The binder covered a largely helical surface of an arsenate reductase from an unclassified Candidatus Omnitrophota bacterium, where exposed leucines, an isoleucine and a tyrosine lay among charged and polar side chains. The starting design, a 69-residue minibinder, met this surface with its second and third helices. All structures and changes in binding described here were predicted, and none was measured.

Target: MEKITIYQKPTCTTCKEVYQILKETNTDFDAVDYFTDPIPKAKLRELIQKLGLPVEELIRKKDQLFGDLRLGEKKLTEGQWLDLLAIYPDLLVRPIVEKGDKAIVARPARKIREFLMPAVSTEIPESGATHNLPAGQAGAQSATDGLIVDR

Starting design: SKEKIEKYLKKLEYYFKELLKEFRKHGKSLEDIGKMYKNARKYIESGDDESAEDLLELMLMILEALAAQ

A model of the two together, with the target as the first chain:
């Protein structure tokens, strides 16, 4: 099992929800309160790569500091954004969950459930049996027969 | 570079003094700048000039934004 780490603010509602899901699924994980143990710049850079997002997507633009410092009017480098995030933890989106080479922003909290699932891509049922599934799908598996000879 | 660091430090001193005149308005932000300054000095003392320059430039951008308020 890959190591799982949650980067959180413990008083944040979404962080609490994700923490509870990790506990109820018996997930072995570490929790980092990044307000008391700031994430080093090198680790933030690693997290951005695992997230696959530009650093600007990790900024809580609703945070009052963002407006107070006019950060939306600045052209900061990635390194400068990371320096800000290391000093001003409230600017960082939360929670961030790291698993091996991947990470997500688990907002809403239920995203963590899919993220915890093993990377198994082969469990597609192929039966044509009548489904007991809810069938809200309009339209269309119209592709079943392209053999209309209309000529 | 050492020259660029010295240039930034001189500009920081100027803006820091200007904002201190309005300490009631800027006191909390100046405390945060103080934390950044401690980190910048650590980079300077360890010879990590690139990190020092990067952080000092960021501090100047913040101080300039505060002074424009």
């Amino acid at each position: 099992m890959e190591k799982i780490t949650i980067y959180q603010k413990p008083t944040c509602t979404t962080c609490k929800e994700v923490y509870q899901i990790l506990k109820e699924t018996n997930t072995d994980f570490d929790a980092v309160d990044y307000f008391t143990d700031p994430i080093p710049k090198a680790k933030l850079r690693e997290l951005i790569q695992k997230l696959g997002l530009p650093v600007e997507e990790l900024i809580r633009k609703k945070d009052q500091l963002f407006g107070d410092l006019r950060l939306g009017e600045k052209k900061l480098t990635e390194g400068q954004w990371l320096d800000l995030l290391a000093i001003y933890p409230d600017l960082l989106v939360r929670p961030i969950v790291e698993k091996g080479d991947k990470a997500i922003v688990a907002r809403p909290a239920r995203k963590i459930r899919e993220f915890l699932m093993p990377a198994v891509s082969t469990e597609i049922p192929e039966s044509g049996a009548t489904h007991n599934l809810p069938a809200g799908q309009a339209g269309a598996q119209s592709a079943t027969d392209g053999l209309i000879v209309d000529r | 570079s050492k020259e660029k660091i010295e240039k930034y430090l001189k500009k920081l001193e100027y803006y820091f003094k200007e904002l201190l005149k309005e300490f009631r308005k800027h006191g909390k932000s100046l405390e945060d700048i103080g934390k950044m300054y401690k980190n910048a000095r650590k980079y300077i003392e360890s010879g990590d000039d690139e990190s020092a320059e990067d952080l000092l430039e960021l501090m100047l951008m913040i101080l300039e934004a505060l002074a424009a308020q």

Every mutation was in the binder. Each candidate was built on, and compared with, the best design up to that point, called the working design.

## Candidate 1: N39L/E57L

In the binder, Asn39 grazed target Ile87 and Glu57 hydrogen-bonded to target Gln80. Making both leucine left computed binding about level, and neither mutation was kept. Leu39 lay against target Asp83 and Ile87, while Leu57 hardly reached Gln80. New packing may have offset the lost hydrogen bond.

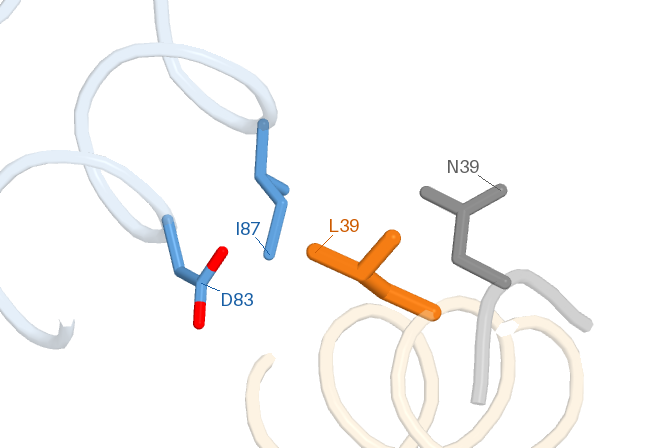
N39L beside target Asp83 and Ile87, with the old side chain gray, the new one orange and target residues blue. Throughout, dashed lines are the polar contacts of just the one model drawn; the text follows the consensus of the predictions, so the two can differ.

## Candidate 2: D32R/L58K

Binder Asp32 packed against and hydrogen-bonded to target Tyr88, while Leu58 lay among target Leu76, Gln80, Asp83 and Leu84. The pair of mutations was predicted to destabilize the complex and was dropped. No reliable pose emerged. A charge among leucines was a plausible cause, though the two mutations could not be separated here.

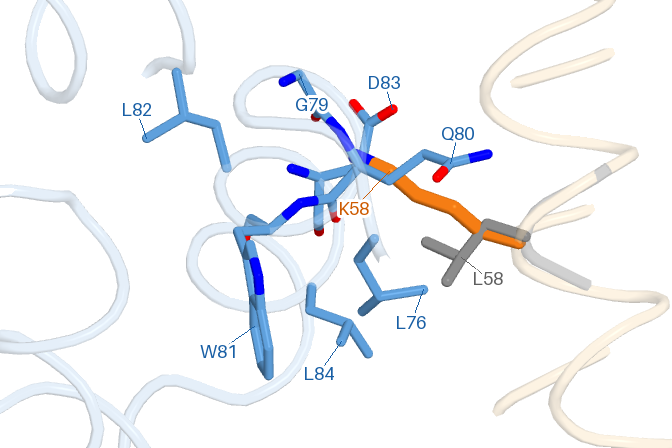
L58K, laid onto the earlier design's pose, with target Leu76, Gln80, Asp83 and Leu84.

## Candidate 3: D32W

Binder Asp32, the partner of target Tyr88, became tryptophan. Computed binding went up, making this the working design. Trp32 spread across target Leu65, Asp68, Leu69 and Tyr88, with a hydrogen bond to Asp68 and a backbone hydrogen bond to Tyr88. The large ring probably covered nonpolar surface that aspartate could not, outweighing the loss of binder Glu57's hydrogen bond to target Gln80.

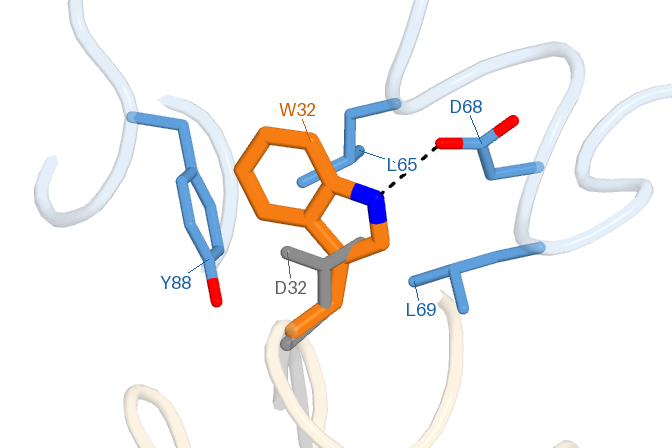
D32W, with the old binder laid onto the new pose, among target Leu65, Asp68, Leu69 and Tyr88.

## Candidate 4: I62L

Binder Ile62 rested on target Leu69 and Lys74. Leucine there was predicted to be harmless but no help, so isoleucine stayed. Leu62 touched only Leu69, and binder Trp32 lost its hydrogen bonds, but small packing gains elsewhere may have compensated.

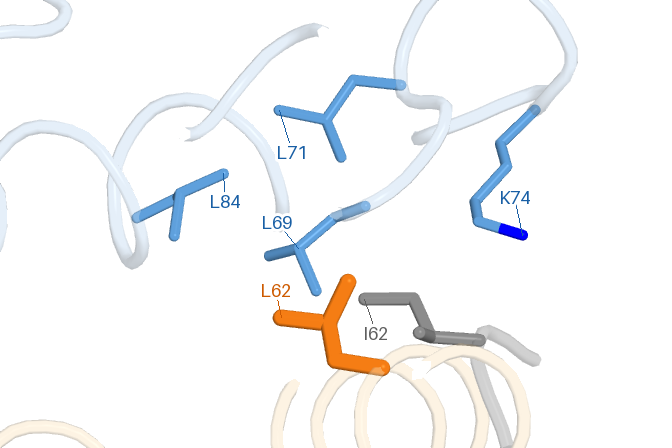
I62L near target Leu69, Leu71, Lys74 and Leu84.

## Candidate 5: L58K

Binder Leu58, nestled against target Leu76, Gln80 and Leu84, became lysine, this time alone. The candidate was expected to be a far weaker binder and was discarded. It could not be placed reliably on the target, probably because burying a charged amine between leucines costs it water without supplying a partner.

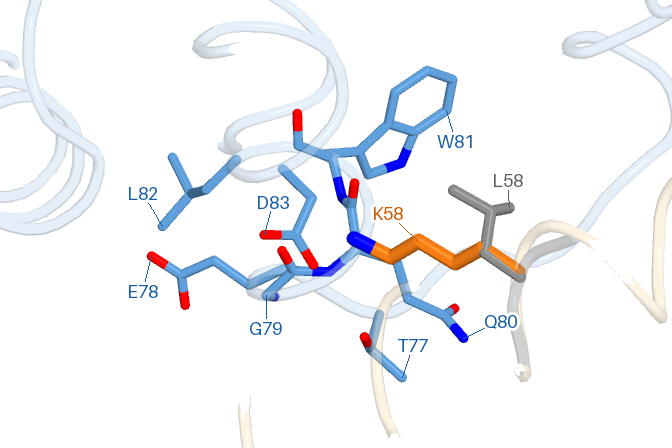
L58K, laid onto the earlier design's pose, near target Gly79, Gln80 and Asp83.

## Candidate 6: W32M/I62L

Binder Trp32 spanned target Leu65, Asp68, Leu69 and Tyr88, and Ile62 touched target Leu69 and Lys74. With methionine and leucine in their places, computed binding hardly moved, and the working design stood. Met32 packed against target Leu65, Leu84 and Tyr88, and Leu62 against Leu69. Since Met32 made no hydrogen bonds, nonpolar coverage seemed to matter most at this position.

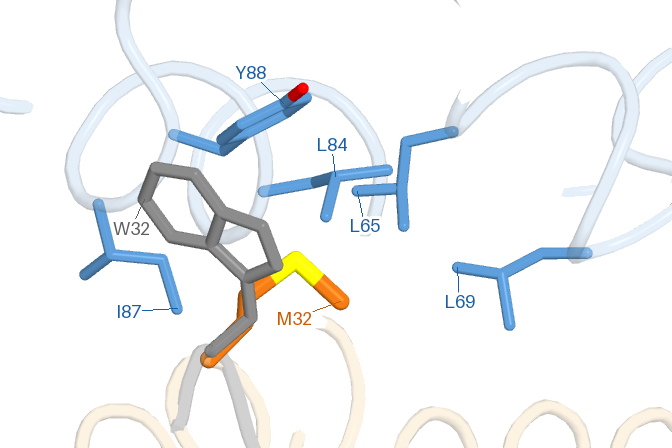
W32M, with the old binder laid onto the new pose, near target Leu65, Leu84 and Tyr88.

## Candidate 7: L55R/E57R

Binder Leu55 leaned on target Ile87, and Glu57 just brushed target Gln80. Two arginines in their place were predicted to destabilize the complex severely and were not kept. There was no dependable pose to examine. Lost nonpolar packing, or added positive charge near the target's lysines, could have been responsible.

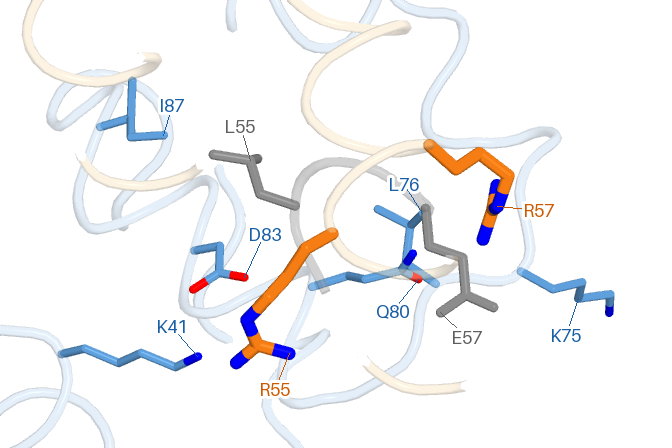
L55R/E57R with target Lys41, Lys75, Gln80, Asp83 and Ile87.

## Candidate 8: M36I/D54E

Binder Met36 packed against target Leu84 and Tyr88. Asp54 had a salt bridge to target Lys41 and a backbone hydrogen bond to Gln80, and sat near the like-charged Asp83. Together the mutations were predicted to stabilize the complex, and both entered the working design. Ile36 kept methionine's partners, while Glu54 kept aspartate's and added packing on target Gly79 and Gln80. Either the longer acid or the more rigid isoleucine could have helped.

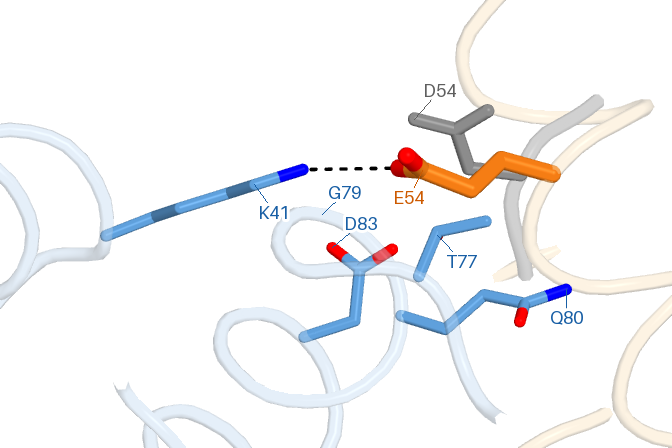
D54E among target Lys41, Thr77, Gly79, Gln80 and Asp83.

## Candidate 9: L58F

Phenylalanine replaced binder Leu58 against target Leu76, Gln80 and Leu84. Computed binding fell sharply, and leucine was retained. No trustworthy pose was found. Being hydrophobic was apparently not enough, and the rigid ring was probably too bulky for the site.

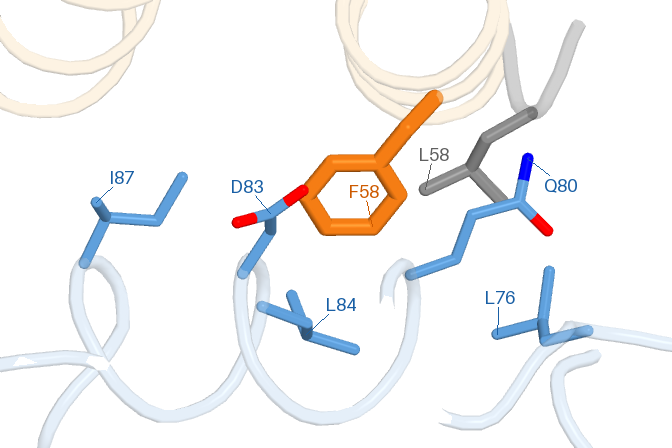
L58F with target Leu76, Gln80, Asp83, Leu84 and Ile87.

## Candidate 10: M61Q

Binder Met61 lay along target Lys74. Glutamine at this position was predicted to be harmful and was left out. Gln61 still touched Lys74, but binder Trp32 and Lys35 lost packing on target Asp68 and Tyr88, respectively. A polar amide may have suited the lysine's hydrocarbon stem less well than methionine did.

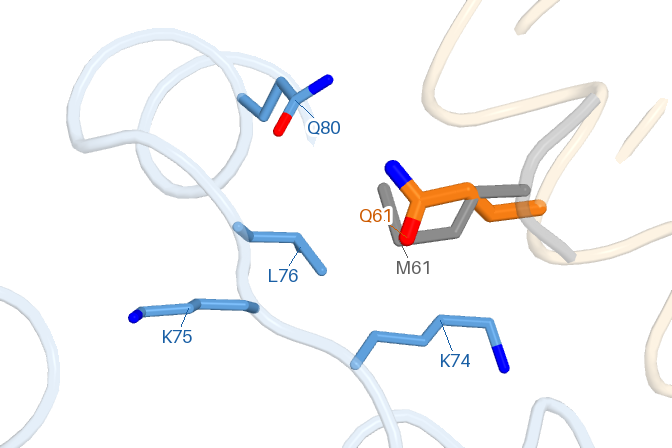
M61Q near target Lys74, Lys75, Leu76 and Gln80.

## Candidate 11: S29R/A65D

Binder Ser29 hydrogen-bonded to the backbone of target Asp68, and binder Ala65 made glancing contact with target Lys74. The double mutant was expected to be a stronger binder and became the working design. Arg29 kept the hydrogen bond and packed against target Asp68 and Leu69. Asp65 formed salt bridges with target Arg70 and Lys74. Matching that basic loop with an acid was a likely benefit, though neither mutation was tried alone.

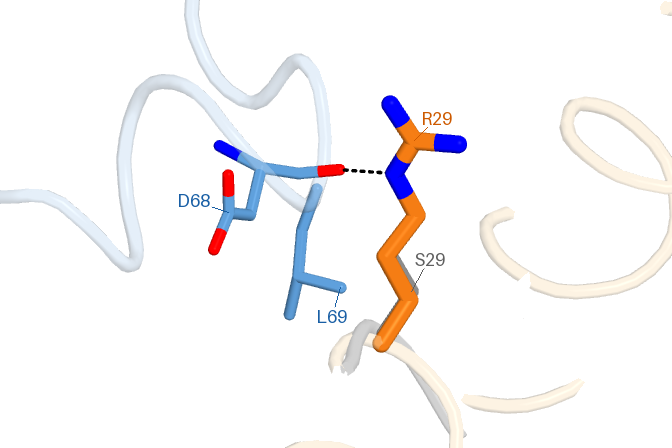
S29R beside target Asp68 and Leu69.

## Candidate 12: L58I

Binder Leu58, still touching target Leu76, Gln80 and Leu84, was exchanged for its isomer. Computed binding went down, so the mutation was set aside. Ile58 held Gln80 and Leu84 but missed Leu76, and binder Tyr43 lost a hydrogen bond to target Asp83. Branching closer to the backbone probably left the site less well filled.

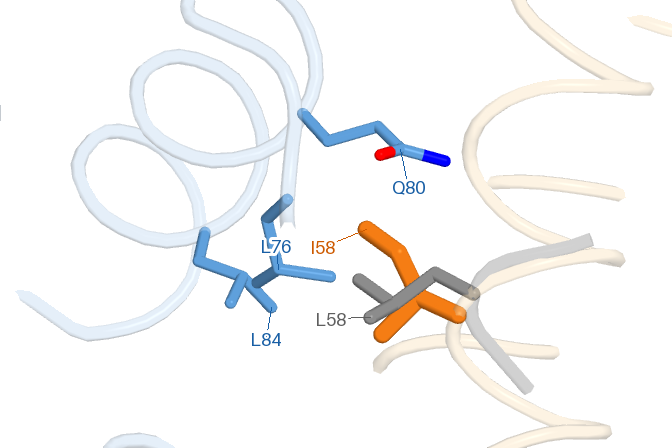
I58 in place of Leu58 (L58I), against target Leu76, Gln80 and Leu84.

## Candidate 13: R29Q

Binder Arg29 packed against target Asp68 and Leu69 and hydrogen-bonded to the Asp68 backbone. Glutamine was predicted to be helpful and joined the working design. Gln29 kept the packing but lost the hydrogen bond, so the contacts did not explain the gain.

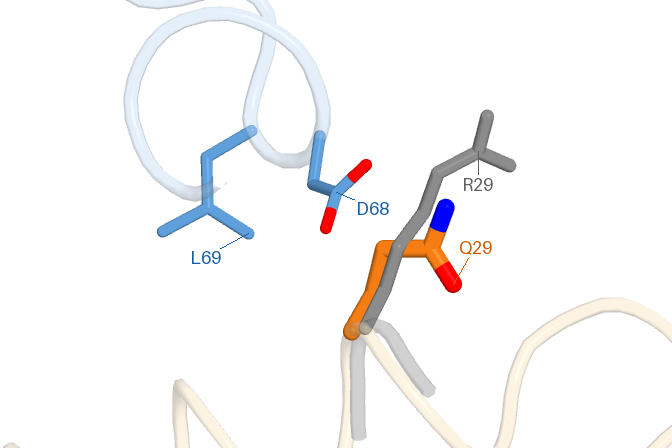
R29Q beside target Asp68 and Leu69.

## Candidate 14: K35L/M61W

Binder Lys35 lay across target Ile87 and Tyr88, and Met61 along target Lys74. The result of these mutations was expected to be a weaker binder, and neither was adopted. Leu35 reached only Tyr88, while Trp61 touched Lys74 and Lys75. Binder Asp65 and Gln69 lost packing on target Lys74 and Arg70, respectively. The large ring may have disturbed that loop, or the shorter leucine may have covered too little.

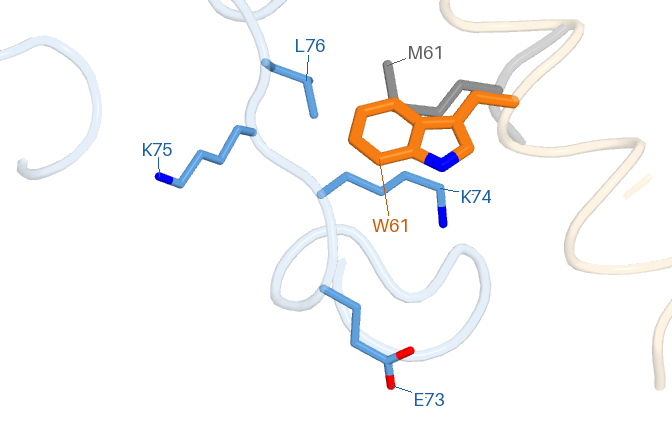
M61W near target Glu73, Lys74, Lys75 and Leu76.

## Candidate 15: Q29K/E54D

Binder Gln29 rested on target Asp68 and Leu69. Glu54, by now without its Lys41 salt bridge, hydrogen-bonded to target Thr77 and lay against Gly79 and Gln80. Computed binding dropped with the two mutations, and the working design was unchanged. Lys29 had the same partners as glutamine, whereas Asp54 kept Gln80 but lost Thr77 and Gly79. Shorter reach was a likely cause, although lysine at 29 may have shared whatever made arginine less favorable than glutamine.

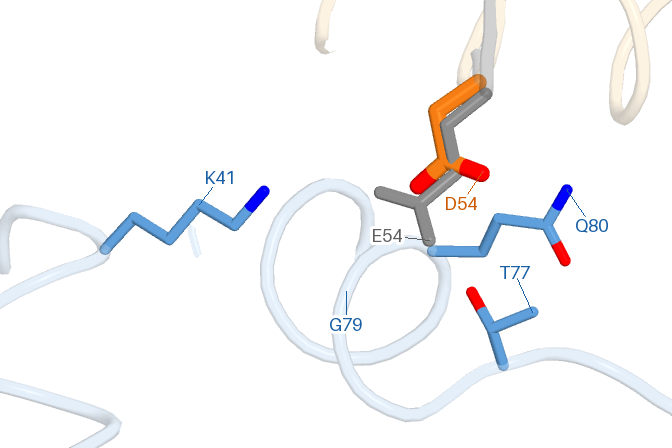
E54D with target Lys41, Thr77, Gly79 and Gln80.

## Candidate 16: I36V/L58Y

Binder Ile36 touched target Leu84 and Tyr88, and Leu58 touched target Leu76, Gln80 and Leu84. Valine and tyrosine were predicted to be very harmful together and were rejected. The pose was too uncertain to read. The earlier result with phenylalanine pointed to crowding at 58, though the smaller valine may have contributed.

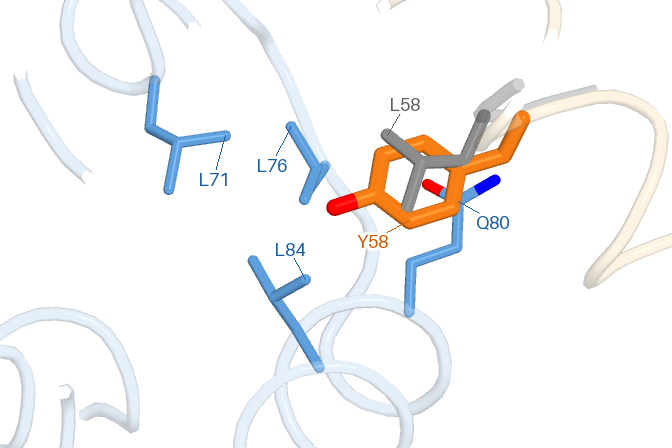
L58Y among target Leu71, Leu76, Gln80 and Leu84.

## Candidate 17: E54K/L58P

Binder Glu54 met target Thr77, Gly79 and Gln80, beside Leu58 on target Leu76, Gln80 and Leu84. This combination was predicted to destabilize the complex greatly and was not carried forward. It gave no credible pose. Proline tends to break a helix and probably disrupted this one, but the charge reversal near target Lys41 could also have hurt.

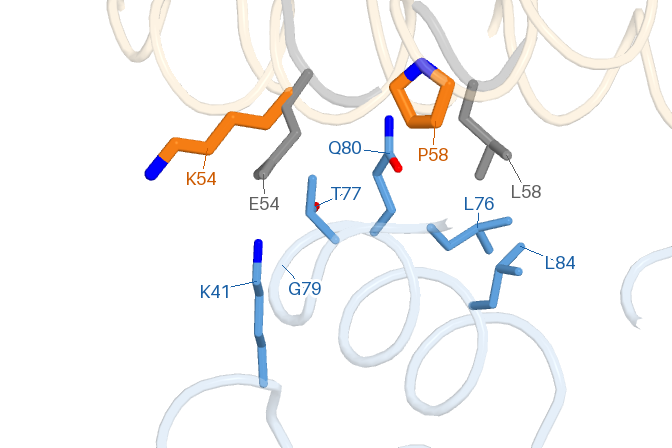
E54K/L58P, laid onto the earlier design's pose, with target Lys41, Leu76, Thr77, Gln80 and Leu84.

## Candidate 18: I62L

Binder Ile62, against target Leu69 and Lys74, became leucine in the updated working design. Computed binding was essentially unchanged, and isoleucine remained. Leu62 kept both partners, suggesting that this site accepted either branching pattern.

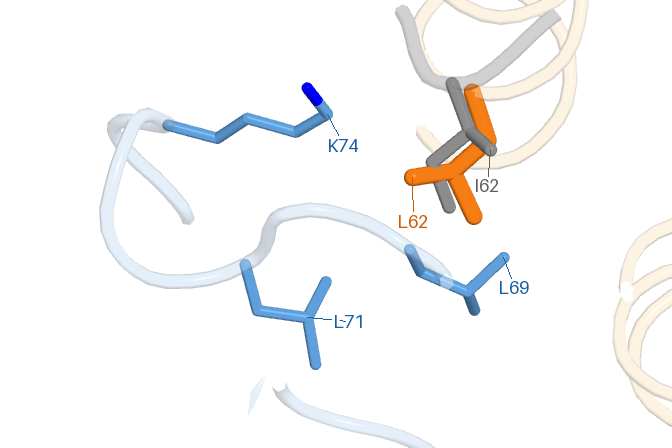
I62L near target Leu69, Leu71 and Lys74.

## The final design

The best design overall was candidate 13, which carried S29Q/D32W/M36I/D54E/A65D relative to the start. It was expected to be a far stronger binder than the starting design, and its interface was predicted with confidence.

Final design: SKEKIEKYLKKLEYYFKELLKEFRKHGKQLEWIGKIYKNARKYIESGDDESAEELLELMLMILEDLAAQ

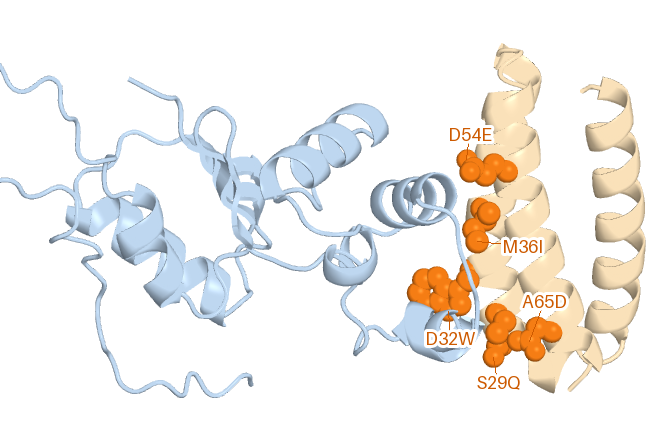
The whole final complex, with the target pale blue, the binder pale orange and side chains that differ from the start as orange spheres.

## What the predictions favor

The predictions favored a well-fitted nonpolar center. Binder position 58 needed leucine against target Leu76, Gln80 and Leu84: isoleucine was worse, and lysine and phenylalanine were far worse. Position 32 favored a large nonpolar side chain over target Leu65 and Tyr88, with tryptophan predicted to beat aspartate and methionine apparently comparable. Binder Ile36 covered target Leu84 and Tyr88, position 62 accepted isoleucine or leucine, and methionine suited position 61 better than glutamine.

Around that center, the predictions favored glutamine over arginine at binder position 29. They also favored glutamate at 54, reaching target Thr77, Gly79 and Gln80, and aspartate at 65, facing target Arg70 and Lys74, though these acids were only tested alongside other mutations.

The main thing to avoid was any of the tested replacements for binder Leu58, especially a charge, an aromatic ring or, probably, proline. The predictions also argued against paired arginines at 55 and 57, and against combining leucine at 35 with tryptophan at 61.